The target is pyridoxamine 5'-phosphate oxidase from Actinomycetes.

Target sequence: MTIDTAGLEVLGRPECLRLLAAAPIGRIVFSDRALPAVQPVNFALYGTDIVVRTAPESRLARATRDAVVAFEVDDFDVAARTGWSVMVVGIARAVTDPDEIAELAVLPLDPWAPGPKPHLIRIETDIVTGRRIPA

Starting nanobody, numbered sequentially along the chain: QVQLVESGGGMVQPGGSLRLSCAASGFTLSEYVMSWVRRAPGKGPEWVSTIRGPRGYIDYADSVKGRFTISRDNAKNTLYLQMNSLKPEDTALYYCAKYGDFESDKPIYWGQGTQVTVSS

Every structure and outcome here reflects how a predictive model sees the interface, and none was measured in a laboratory.

## Step 1: I108→V

The CDR3 mutation I108→V is computed to be neutral. Valine is one carbon smaller but still rests against target Y46, so that carbon appears dispensable. The starting nanobody remains the current lead.

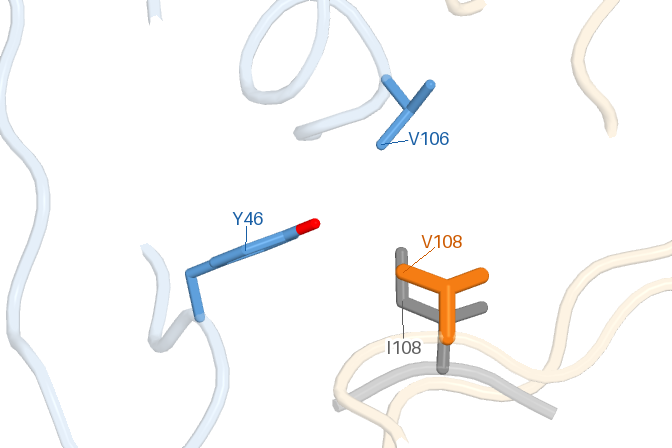
I108→V with target Y46 and V106, showing the old side chain in gray, the new one in orange and target residues in blue. Each close-up shows one of several predicted models, with close polar atoms joined by dashes; the text goes by what most predictions agree on, which may be fewer bonds.

## Step 2: K106→Q + P107→K

Together, K106→Q + P107→K in CDR3 make no appreciable computed difference. Binder position 106 has no stable contact before or after. The new lysine keeps proline's contact with target Y46 and also reaches G47, without evident benefit. Neither mutation is kept.

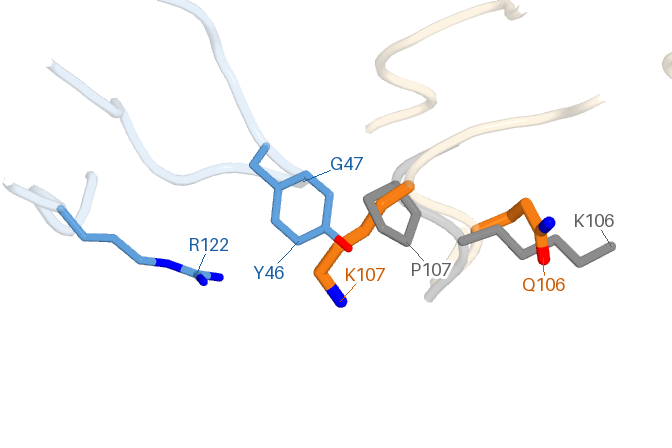
K106→Q + P107→K with target Y46, G47 and R122.

## Step 3: R52→Q + G53→N

The CDR2 pair R52→Q + G53→N is computed to be strongly unfavorable. In the current lead, R52 lies along target A22, A23 and P24 and hydrogen-bonds to the backbone of A23, F43 and P108, while binder G53 grazes target A22.

The mutant cannot be placed reliably and is dropped. Glutamine may be too short to replace arginine, or the loop may need glycine's flexibility.

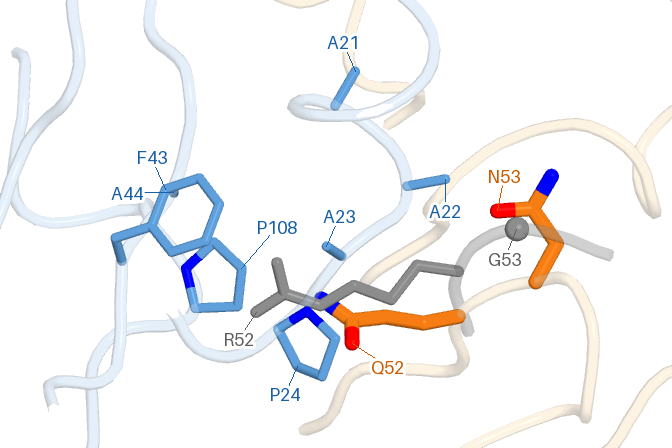
R52→Q + G53→N with target A22, A23, P24, F43 and P108.

## Step 4: G100→N + F102→Y

In CDR3, G100→N + F102→Y is computed to be favorable and gives the new current lead. N100 brushes target G47, where glycine had no stable contact. F102 sat against target L17, R18, L45 and T48, whereas the more polar tyrosine only skims T48. These sparser contacts do not explain the gain, and neither mutation can be credited alone.

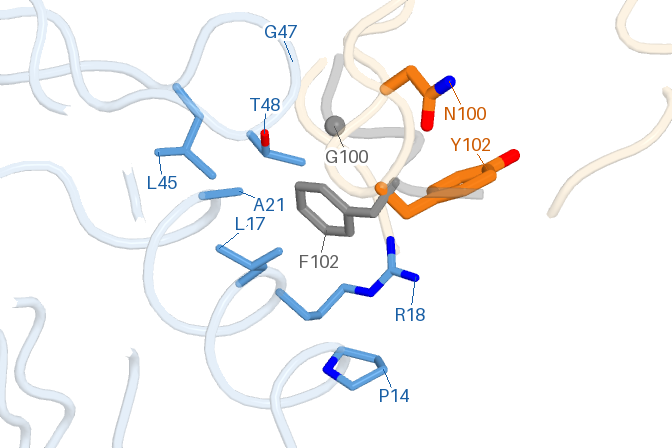
G100→N + F102→Y with target L17, R18, L45, G47 and T48.

## Step 5: E31→D + D101→M

The computed effect of E31→D + D101→M is unfavorable, so the current lead stands. Shortening CDR1 residue 31 removes a faint contact with target R18. In CDR3, methionine lies against target L17 and R18 but gives up aspartate's salt bridge to R18 and its contact with A21. Losing that charge pair is a plausible cause.

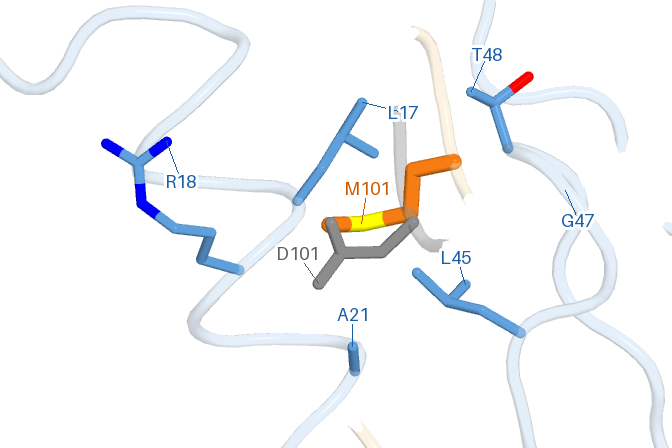
D101→M with target L17, R18 and A21.

## Step 6: R52→K

On its own, R52→K is computed to be favorable, and it joins the current lead. Lysine keeps the positive charge, the contact with target A22 and the hydrogen bond to the A23 backbone. It loses the contact with target P24 and the bonds to F43 and P108, so the contacts offer no clear reason for the improvement.

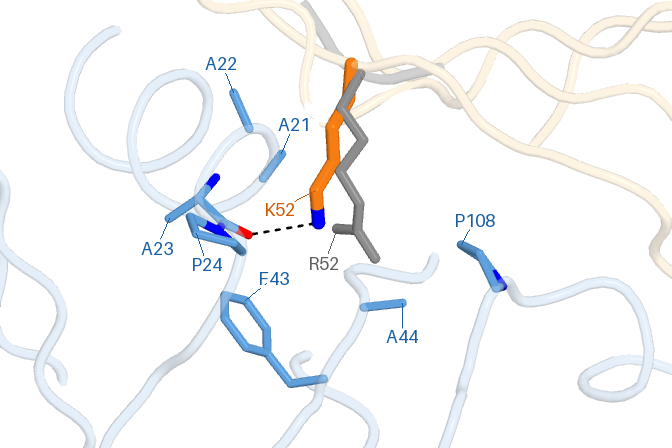
R52→K with target A22, A23, P24, F43 and P108.

## Step 7: I108→V

Repeated on the current lead, I108→V is again computed to be neutral and is not kept. Isoleucine here leans on target Y46 and V106, both of which valine only grazes. Close packing at this binder position seems to matter little.

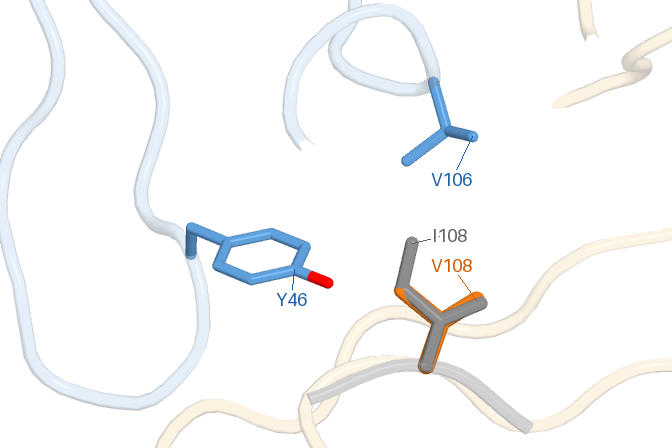
I108→V with target Y46 and V106.

## Step 8: K52→R + I108→V

Combining K52→R + I108→V is computed to be unfavorable. Arginine adds packing against target A23 and a hydrogen bond to the F43 backbone, while valine again loosens contact with target Y46 and V106. Since valine alone is neutral, arginine is the likely cause, in agreement with step 6. The current lead keeps K52.

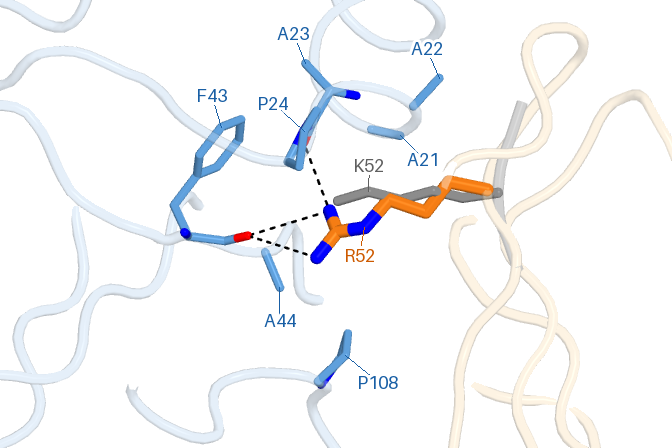
K52→R with target A22, A23 and F43.

## Step 9: K52→R + S104→T

For K52→R + S104→T, the computed result is unfavorable, and both are discarded. Arginine bonds to the target backbone at A21, A23, F43 and P108. In CDR3, threonine loses serine's hydrogen bond to target T48, perhaps because its extra methyl group reorients the hydroxyl. Any cost of that loss cannot be separated from arginine's.

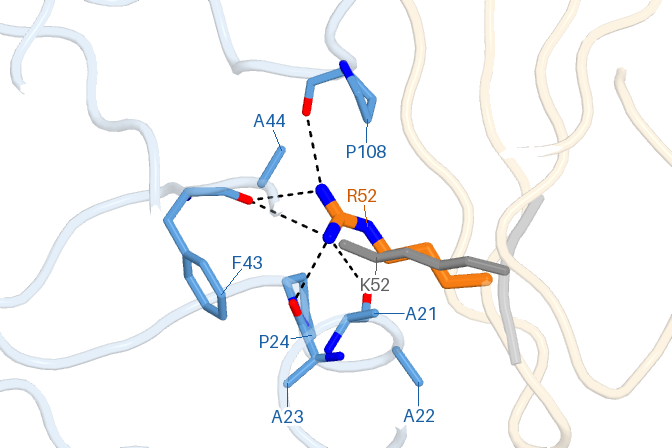
K52→R with target A21, A23, F43 and P108.

## Step 10: Y99→S + P107→S

The CDR3 mutations Y99→S + P107→S are computed to be highly unfavorable and are dropped. Y99 hydrogen-bonds to the backbone of target V106 and covers L107 and P108, while serine makes no lasting contact. S107 trades proline's packing against target Y46 for a light touch on G47. Small polar side chains probably leave these hydrophobic surfaces poorly covered.

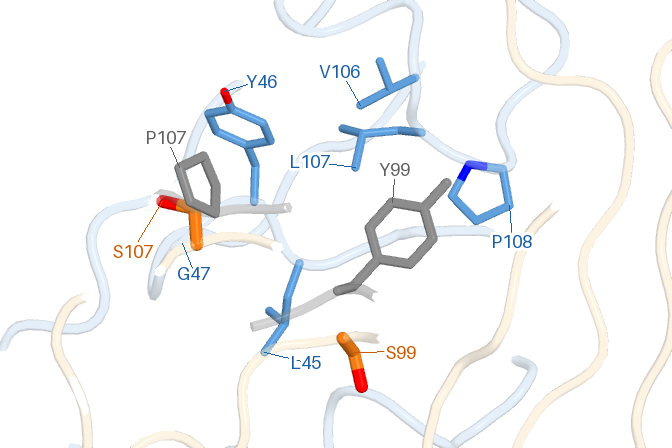
Y99→S + P107→S with target Y46, G47, V106, L107 and P108.

## Step 11: V33→W + D101→Q

V33→W + D101→Q is computed to be unfavorable by a wide margin, leaving the current lead unchanged. In CDR1, valine touches only target A21, whereas tryptophan also bonds to its backbone and reaches A44, L45 and P108.

However, binder K52 loses its hold on target A22 and A23, and Q101 lacks the salt bridge to target R18. Crowding by the large ring, the missing charge or both may outweigh the added packing.

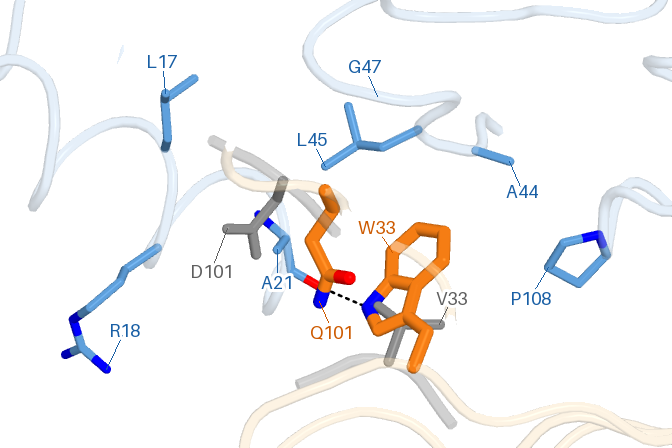
V33→W + D101→Q with target R18, A21, A44, L45 and P108.

## Step 12: K52→R + E103→D

The pair K52→R + E103→D is computed to be strongly unfavorable and is set aside. Arginine regains target P24 and the backbone bonds to F43 and P108, while binder I108 loses contact with target V106. CDR3 residue 103 only skims target G47 and T48 with either acid. The contacts do not account for so large a decline.

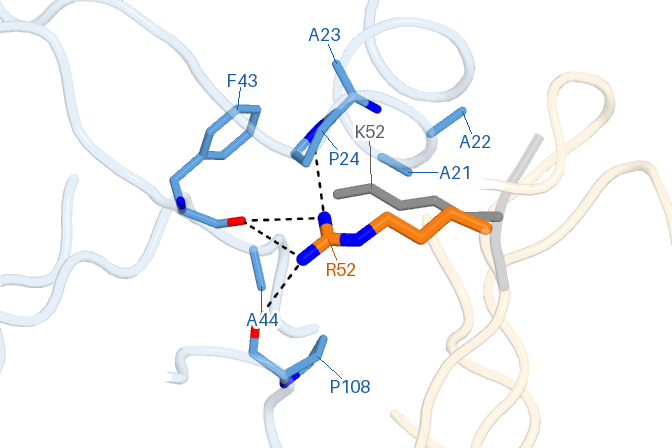
K52→R with target A23, P24, F43 and P108.

## Step 13: Y57→G + S104→D

With Y57→G + S104→D, the computed outcome is very unfavorable, and the current lead stays. Y57 in CDR2 had rested on target P24, and binder S104 had bonded to target T48. The mutant has no trustworthy modelled placement. Removing an aromatic ring from proline and replacing a hydroxyl with a charge could each contribute.

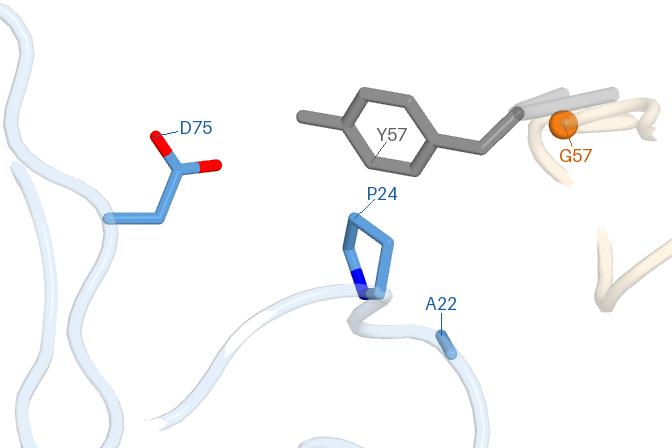
Y57→G with target A22, P24 and D75.

## Step 14: V33→M + K52→R

V33→M + K52→R is computed to be favorable, and both enter the current lead. Methionine contacts target P108 in place of A21. Arginine lies along target A22, A23 and P24 and bonds to the A23 and F43 backbone. Some packing is lost elsewhere, around target V106 and P108.

This design differs from that of step 4 only by M33, so methionine earns the credit when arginine is present. Its flexible chain may fit where a rigid tryptophan would crowd its neighbors.

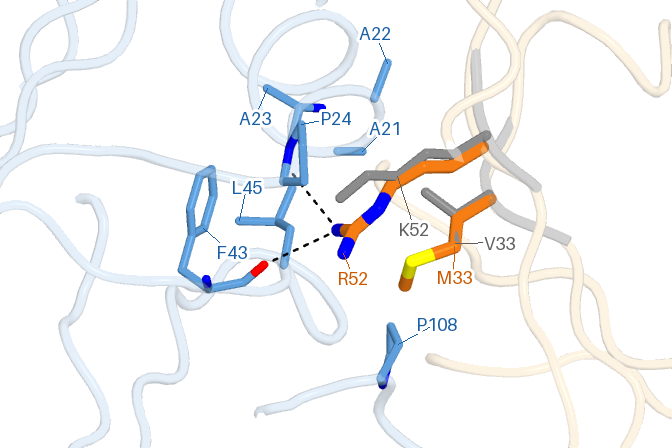
V33→M + K52→R with target A21, A22, A23, P24, F43 and P108.

## Step 15: K106→H + P107→R

In CDR3, K106→H + P107→R is computed to be unfavorable and is not kept. Binder position 106 still has no stable contact. R107 touches target Y46 and G47 but brings its positive charge near target R122. Although binder N100 gains backbone hydrogen bonds, binder Y32 and D101 lose contacts with target R18. Repulsion and those losses may explain the result.

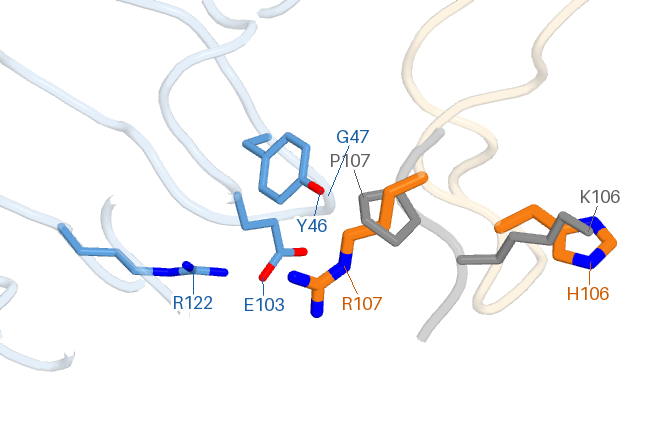
K106→H + P107→R with target Y46, G47, E103 and R122.

## The resulting design

The best design comes from step 14 and carries V33→M + G100→N + F102→Y. It is computed to be far more favorable than the start, with a confidently modelled interface.

Final sequence: QVQLVESGGGMVQPGGSLRLSCAASGFTLSEYMMSWVRRAPGKGPEWVSTIRGPRGYIDYADSVKGRFTISRDNAKNTLYLQMNSLKPEDTALYYCAKYNDYESDKPIYWGQGTQVTVSS

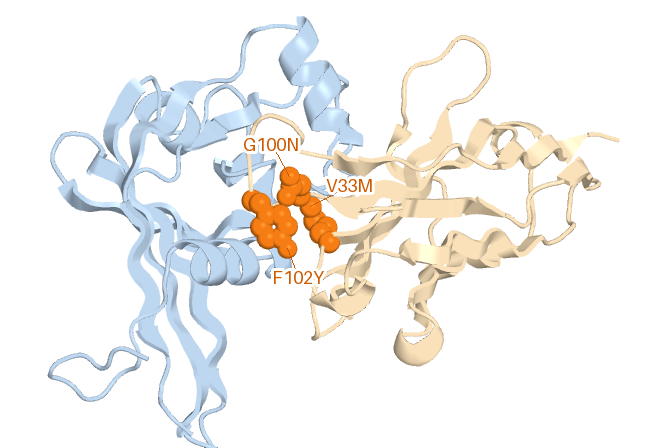
The final complex, with the target in pale blue, the binder in pale orange and side chains that differ from the start as orange spheres.

The predictions favor hydrophobic cover over target V106, L107 and P108, supplied by binder M33, Y99 and framework residues V37, P45, W47 and T50. Binder Y57 covers target P24, and binder P107 and I108 meet target Y46, with some tolerance for substitution. Position 52 suits a long, positive hydrogen-bond donor facing the target backbone. Lysine is preferred alongside V33, while the best design pairs arginine with M33; lysine with M33 is untested.

The favored design also keeps binder E31, Y32 and D101 around target R18, pairs binder R55 with target D75, and bonds binder S104 to target T48. N100 and Y102 help as a pair, for unclear reasons.

The predictions disfavor combinations that strip the aromatic rings from binder positions 57 or 99, remove the charge at 52 or 101, or place tryptophan at 33, aspartate at 103 or arginine at 107. Each of these cautions rests on paired mutations, and extra contacts alone do not guarantee stronger predicted binding.